# Tuning a minibinder against an MmgE/PrpD family protein

The starting design was an 81-residue, four-helix minibinder that sat on a mostly helical surface of an MmgE/PrpD family protein from a Deltaproteobacteria bacterium.

Target sequence, possibly a single domain of the protein: MPDVLHVPPHTEGLTEDQVGDIGLMGLCAFAAGDNVMTGLCARALNPNITTSQRDWARVMLLAALDHLRSSPPPAPTITAKITARGPRSTVPNNAGAVDATVYVDGRHVGDCTLLPRQYDGRLDVWGELDHWADDSLRTALDAGTLSADDVVEAVIAADR

Starting design: SYREALRRILREIGEKLLELSGGTPREQYIALRKLIERRLSEVEDDEDAEIIRRELRRILARAAESGDSDFLEVLYRFLSD

In silico complex, binder last:
């Protein structure tokens, strides 16, 4: 009985993908403070409870995860609309400068100004965050609603 | 080595969770699953990618089973490598 003192998670009866999904959901539930889901994920892997208790948790959890994987909520759509260029932009001394409004699922989240990179002319962020993003956009970026890469790609797509 | 790539992925998971700290477990799960699959697809060596995937599953399962305080301890211990 070498494992009695150092018993690893009980993964028998689960595929490797199921183990990974339970682990990931457990982490996310822990980070979100969802004690019910945290406990469900922990129970599904707990080596120190009865098989019946473990199986009950697994049936409930795997059904929920299968449903989530089969019908994921739609990813938010990040779009932009160009509002000014070059001399008419917020950076009038840069001919390639582009002012844009940014949207998440059609809702305006903030405004930005992008400049062409010196190396290849591709539009990109510049300077510190408050140089290229307004306060509203900074708030959305800090909240994780979108990334700076999402903004750049959306503006490039709007620019053509 | 695969261990360096695994450490980077775990660090990115932690950073992403901090960015999403106000979200639901469902939202975080979807975002992190996409992050993990993207990073695994960027690993050039298929054998390394499979080892990283297996190790990541094991680490996450261990953390999930051990409960609240052990989650952070497991992640920090690995990131300190």
């Amino acid at each position: 009985m070498p494992d009695v003192l150092h018993v690893p998670p009980h993964t028998e009866g689960l595929t490797e993908d199921q183990v990974g999904d339970i682990g990931l959901m457990g982490l996310c539930a822990f980070a979100a403070g969802d004690n019910v889901m945290t406990g469900l994920c922990a129970r599904a892997l707990n080596p120190n409870i009865t098989t019946s208790q473990r199986d009950w948790a697994r049936v409930m959890l795997l059904a929920a995860l299968d449903h989530l994987r089969s019908s994921p909520p739609p990813a938010p759509t990040i779009t932009a609309k160009i509002t000014a260029r070059g001399p008419r932009s917020t950076v009038p001394n840069n001919a390639g400068a582009v002012d844009a409004t940014v949207y998440v699922d059609g809702r305006h989240v903030g405004d930005c100004t992008l400049l062409p990179r010196q190396y290849d002319g591709r539009l990109d962020v510049w300077g510190e965050l408050d140089h290229w993003a307004d306060d509203s956009l900074r708030t959305a970026l800090d909240a994780g609603t979108l990334s700076a890469d999402d903004v750049v790609e959306a503006v490039i797509a709007a620019d053509r | 080595s695969y261990r360096e790539a695994l450490r980077r992925i775990l660090r990115e998971i932690g950073e992403k969770l901090l960015e999403l700290s106000g979200g639901t477990p469902r939202e975080q799960y979807i975002a992190l699953r996409k992050l993990i699959e993207r990073r695994l697809s960027e690993v050039e060596d298929d054998e390394d990618a499979e080892i990283i995937r297996r190790e990541l599953r094991r680490i996450l399962a261990r953390a999930a089973e051990s409960g609240d305080s052990d989650f952070l301890e497991v992640l920090y211990r690995f990131l300190s490598d």

Helices 2 and 3 of the binder supplied most of the interface. On helix 2, Y29 lay among target L24, M25, L65 and L68 and hydrogen bonded to target D21. On helix 3, R57 formed salt bridges with target E16 and D17, while L60 and A64 covered target G23. Helix 1 and helix 4 completed the site, with binder L17 against target L27, C28 and A31, and binder F71 and L72 against target F30.

Each round tested one or two mutations on the template, meaning the best design up to that point. All structures were computed, and every outcome came from a prediction model's scoring of the interface, unconfirmed by experiment.

## 1. L35->M

The mutation L35->M left predicted affinity about the same. Neither leucine nor methionine made a lasting contact with the target from this helix 2 position, so the interface probably had little reason to respond. The template kept L35.

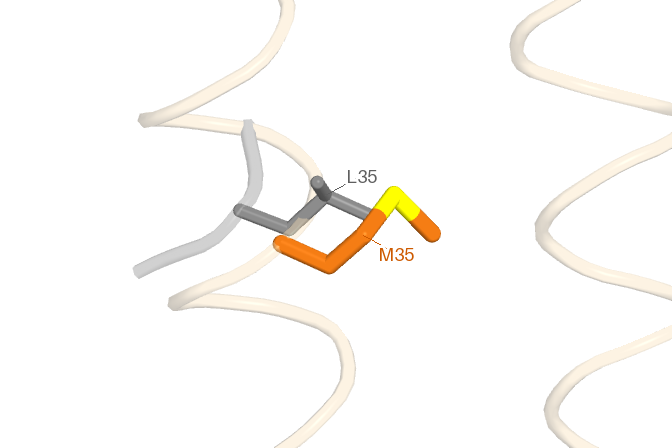
L35->M, with the old side chain in gray and the new one in orange; target residues are blue in close-ups, but none is near enough to appear here. These views use one predicted model apiece and draw its polar contacts as dashes; the text goes by what most predictions agree on, which may be fewer bonds.

## 2. Y29->F and A61->F

Together, Y29->F and A61->F had a negative predicted effect and were dropped. The variant could not be placed reliably on the target, so only the old contacts offered clues. Phenylalanine lacks the hydroxyl that let binder Y29 hydrogen bond to target D21. On helix 3, binder A61 had only grazed target P9, V19, G23 and L45, and an aromatic ring may have been too large for that space. Either mutation, or both, could have been responsible.

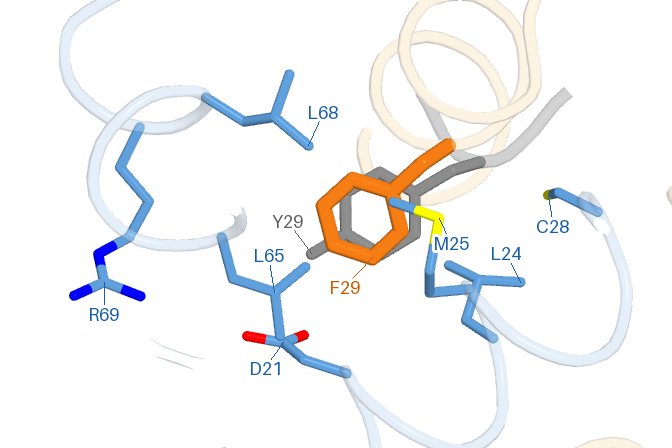
Y29->F among target D21, L24, M25, C28, L65, L68 and R69.

## 3. R26->V

With R26->V, predicted affinity rose, and the variant became the template. The arginine on helix 2 had rested against target L68 and P73, whereas valine touched only L68. Nearby, binder R33 gained a hydrogen bond to the backbone of target L68.

A compact nonpolar side chain may have suited the neighboring leucine better and let the helix settle. The gain came even though binder P25 lost contact with target C28, binder L72 lost contact with target F30, and binder R57 lost a hydrogen bond to the backbone of target E16.

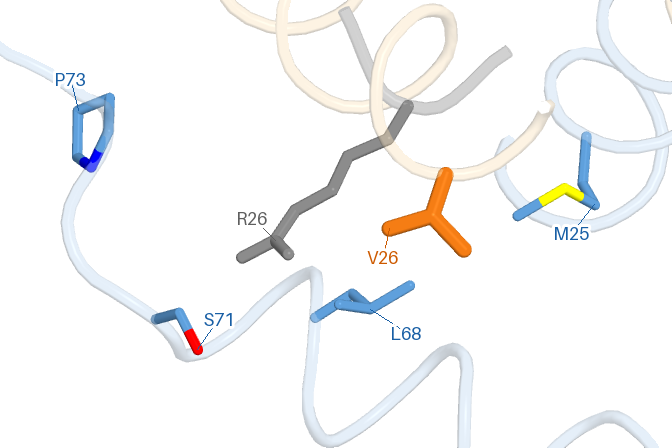
R26->V beside target M25, L68, S71 and P73.

## 4. L18->R and F71->S

The pair L18->R and F71->S was superior by the score, and both mutations were carried forward. Position 18 on helix 1 had no persistent target contact before or after. On helix 4, F71 had lain against target L27 and F30, and serine gave up that packing.

The contacts did not explain the gain, since removing a ring from a hydrophobic patch usually has a cost. Both mutations made the binder more polar, but their contributions could not be separated.

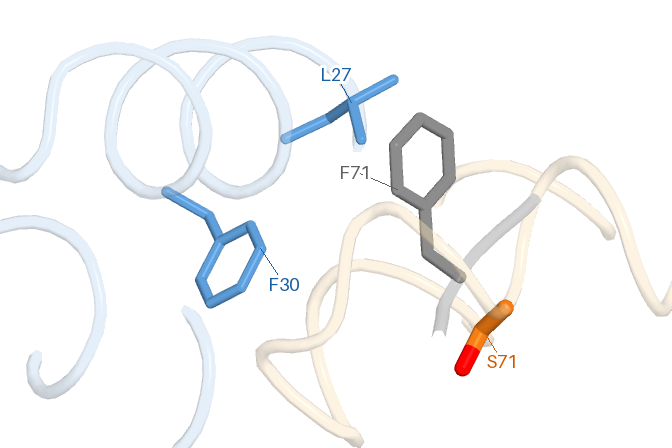
F71->S with target L27 and F30.

## 5. L32->P

Predicted affinity fell sharply with L32->P, and the template stayed as it was. The leucine had touched target L24 and C28; proline kept only L24, and the binder shifted on the target. Binder P25 came away from target A32, and binder Q28 from target C28. Binder R33 lost its hydrogen bond to the target L68 backbone, picking up a salt bridge to D21 and contact with L24 but also approaching the positive charge of target R69.

Proline cannot donate the backbone hydrogen bond that a helix needs. A distortion of helix 2 would plausibly account for changes so far along the interface.

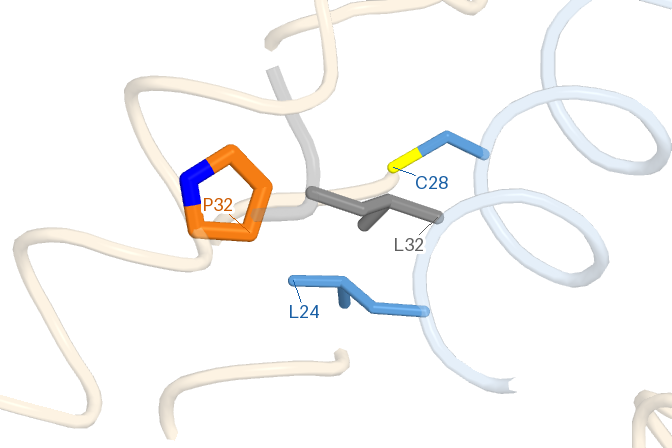
L32->P next to target L24 and C28.

## 6. S66->Q

The predicted effect of S66->Q was neutral, and it was not kept. The serine on helix 3 had no regular partner on the target, and the longer glutamine only brushed target H6, apparently too lightly to matter.

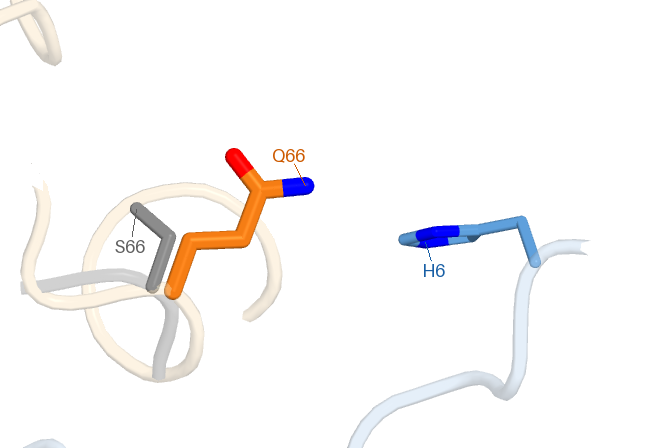
S66->Q near target H6.

## 7. R57->K

R57->K was expected to reduce affinity, so the template retained arginine. Both side chains lay against target E16 and G20, but arginine formed salt bridges with E16 and D17, and lysine with D17 alone. Arginine's broad, flat end group may fit this acidic spot better than lysine's single amino group. Preserving the charge was not enough.

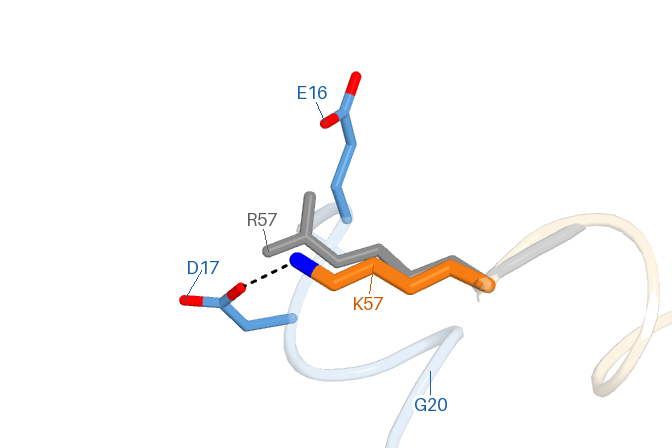
R57->K with target E16, D17 and G20, the old binder superposed on the new pose.

## 8. A61->L and D68->S

Combining A61->L with D68->S gave a design far inferior by the score, and it was discarded. No dependable binding arrangement emerged. In the template, binder A61 sat against target P9, while D68, in the loop after helix 3, only skimmed target F30. As in round 2, a larger residue at position 61 may have crowded the target, although the loop mutation could also have contributed.

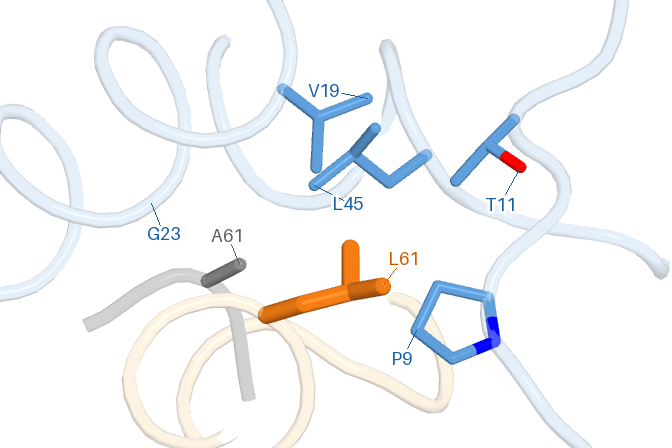
A61->L among target P9, T11, V19, G23 and L45.

## 9. P25->K and R39->M

The predicted effect of P25->K with R39->M was strongly negative, and neither was adopted. The binder's placement became uncertain. Its P25 had fitted against target A29, A32 and D34, and its R39, further along helix 2, had touched the similarly charged target R107.

Methionine might have been expected to relieve that repulsion, so suspicion fell more on exchanging a compact, rigid proline for a long, charged lysine. Neither mutation was tested alone, however.

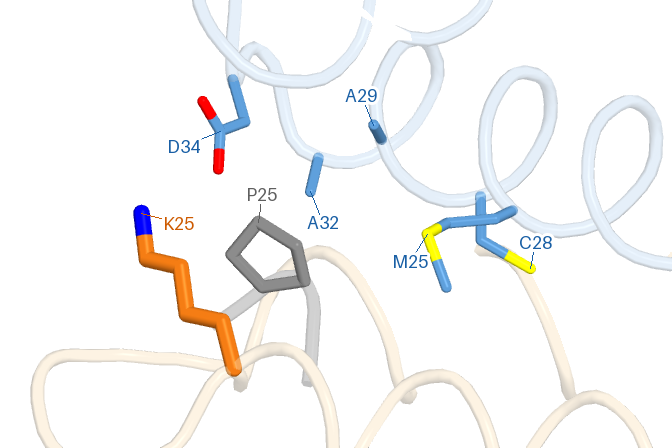
P25->K beside target M25, C28, A29, A32 and D34.

## 10. I13->V and A61->D

With I13->V and A61->D, predicted affinity fell steeply, and the template was unchanged. The prediction gave no trustworthy pose from which to read new contacts. Binder I13 on helix 1 had made only glancing contact with target L27, whereas A61 had rested on target P9.

Aspartate would put a charge into a tight, largely nonpolar spot. Phenylalanine, leucine and aspartate at position 61 all appeared in inferior designs, suggesting a preference for a small residue, though each came with another mutation.

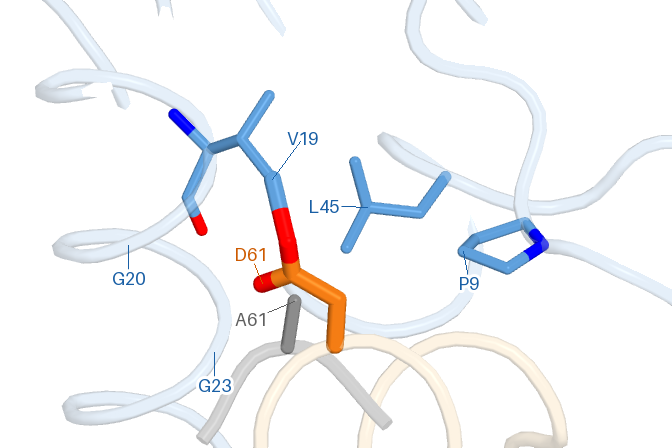
A61->D among target P9, V19, G20, G23 and L45.

## 11. K34->R

K34->R was expected to enhance affinity and entered the template. The lysine on helix 2 had touched target P74 and P76, hydrogen bonded to the backbone of A75 and formed a salt bridge with D105. Arginine made only light contact with target P73, P74 and A75. It thus appeared less engaged with this proline-rich loop, and the contacts left the improvement unexplained.

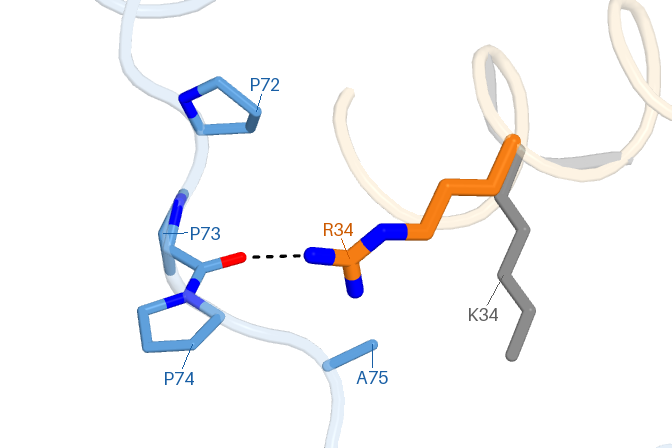
K34->R along target P72, P73, P74 and A75, the old binder superposed on the new pose.

## 12. A64->R and Y76->Q

The variant carrying A64->R and Y76->Q was inferior by the score and was set aside. Binder A64 had lain over target G23 and G26. Arginine kept those contacts, extended to target C41, A42 and L45, and hydrogen bonded to the C41 backbone. Position 76 on helix 4 had no stable target contact in either form.

Elsewhere, binder S71 gained contact with target F30, but binder I36 lost target L24 and binder E65 lost target L45. Glycines allow helices to approach closely, and the bulky arginine may have disturbed that fit despite its added contacts. An effect of Y76->Q on the binder's own fold was also possible.

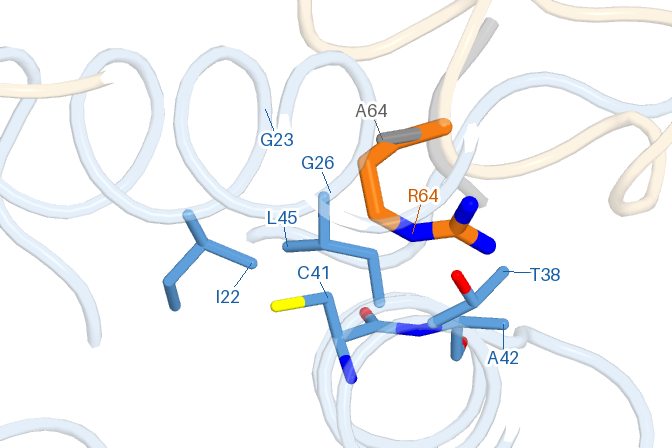
A64->R with target I22, G23, G26, T38, C41, A42 and L45.

## 13. Y29->R

Y29->R had a large negative predicted effect, so tyrosine stayed. The variant had no reliable position on the target. Tyrosine had offered a ring to target L24, M25, L65 and L68 and a hydroxyl to D21. Arginine could in principle pair with D21, but probably made a poor substitute among the hydrophobic residues. Unlike round 2, this round isolated the importance of binder position 29.

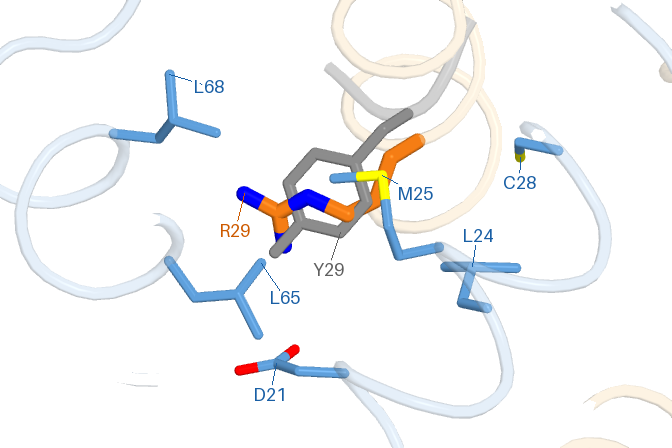
Y29->R among target D21, L24, M25, C28, L65 and L68.

## 14. R57->H

After R57->H, predicted affinity held roughly level, and the template kept R57. Histidine lost the salt bridges to target E16 and D17. It preserved contact with G20 and the hydrogen bond to the E16 backbone, which the template had by then regained. Binder R53 also came near the like charge of target R69.

This result argued against blaming round 7 simply on a lost salt bridge. Side-chain shape or the backbone hydrogen bond, which lysine did not make, may have mattered more than charge.

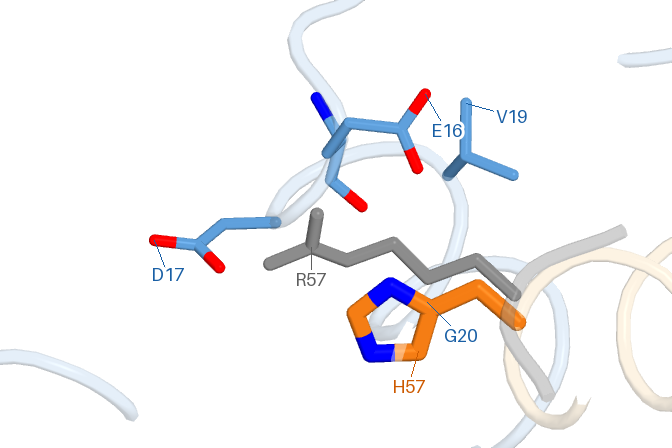
R57->H beside target E16, D17, V19 and G20.

## 15. E65->S

The predicted effect of E65->S was positive, and it was carried forward. The glutamate on helix 3 had pressed against target P9, L45 and P47 without forming a salt bridge. Serine kept the contacts with P9 and L45. Holding a carboxylate against a nonpolar surface costs it favorable interactions with water, and a small neutral residue probably eased that penalty.

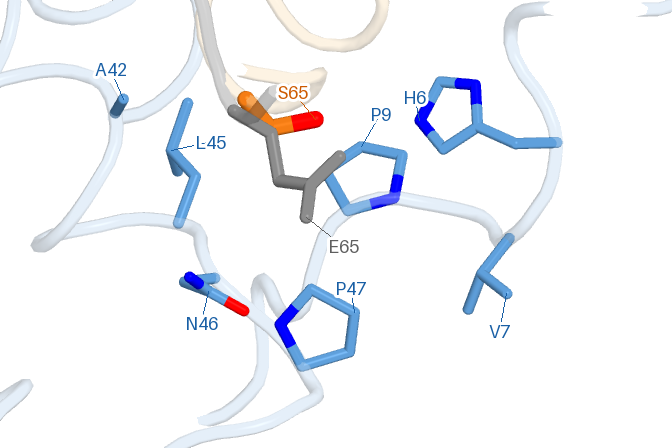
E65->S with target H6, V7, P9, A42, L45, N46 and P47.

## 16. R77->E

R77->E was about equal to the template by the score and was not retained. Neither residue engaged the target consistently from this helix 4 position, which likely explained why even a charge reversal made little difference.

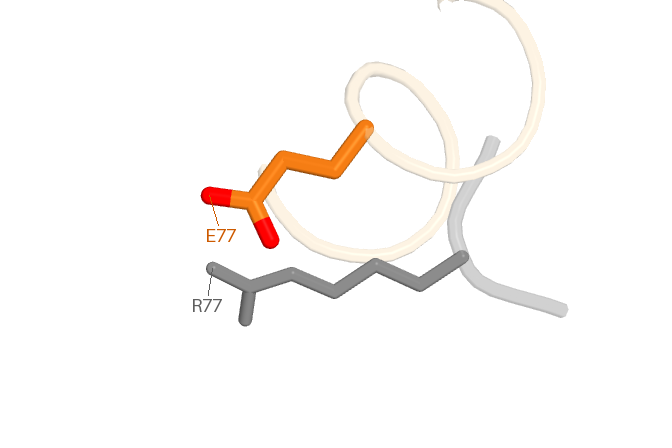
R77->E, the old binder superposed on the new pose, with no target residue close enough to show.

## 17. S69->P

S69->P was expected to leave affinity essentially unchanged, and serine remained. It had rested on target F30, which proline touched only faintly, while binder R33 gained contact with target L24. In contrast to round 5, this proline fell in a loop, where its constrained backbone was probably easier to accommodate.

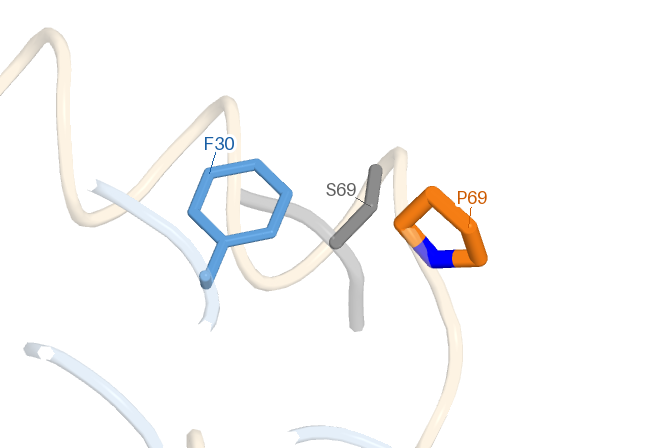
S69->P next to target F30.

## The final design

The best design was the template from round 15, carrying L18->R, R26->V, K34->R, E65->S and F71->S. It was far superior to the start by the score, and its interface was predicted with confidence.

Final sequence: SYREALRRILREIGEKLRELSGGTPVEQYIALRRLIERRLSEVEDDEDAEIIRRELRRILARAASSGDSDSLEVLYRFLSD

The central contacts of binder Y29, R57 and L60 persisted. Binder R33 and R34 hydrogen bonded to the backbones of target L68 and P73, respectively. On helix 1, K16 and E19 hydrogen bonded to target S147, and K16 formed a salt bridge with target D150. On helix 4, L72 covered target L27 and F30, and F78 met target P2.

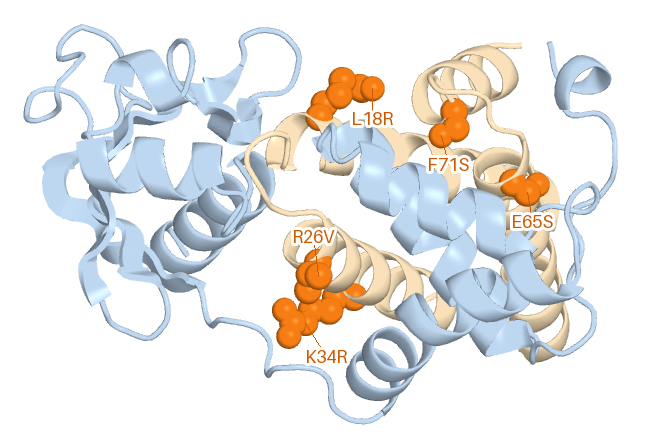
The whole final complex, with the target in pale blue, the binder in pale orange and the side chains that differ from the start as orange spheres.

## What this target wants from a binder

The predictions favored an interface carried by helices 2 and 3, with tyrosine at binder position 29 serving both a hydrophobic pocket and target D21. Nonpolar residues at binder positions 17, 32, 36, 60 and 72 covered the patch formed by target L24, L27, C28 and F30. Arginine suited position 57, where histidine did about as well and lysine did worse.

Where helix 3 passed target P9, G23 and L45, the predictions favored small, uncharged side chains: serine at 65 and, on the weaker evidence of paired mutations, alanine at 61 and 64. On helix 2, they preferred valine to arginine at 26 and arginine to lysine at 34. An aromatic residue at 71 was dispensable, at least alongside L18->R.

The clearest things to avoid were proline at binder position 32 and arginine at 29. Bulk or charge at 61 and 64, and lysine in place of P25, were also suspect. Single mutations with little or no target contact, at binder positions 35, 66 and 77, brought no predicted benefit.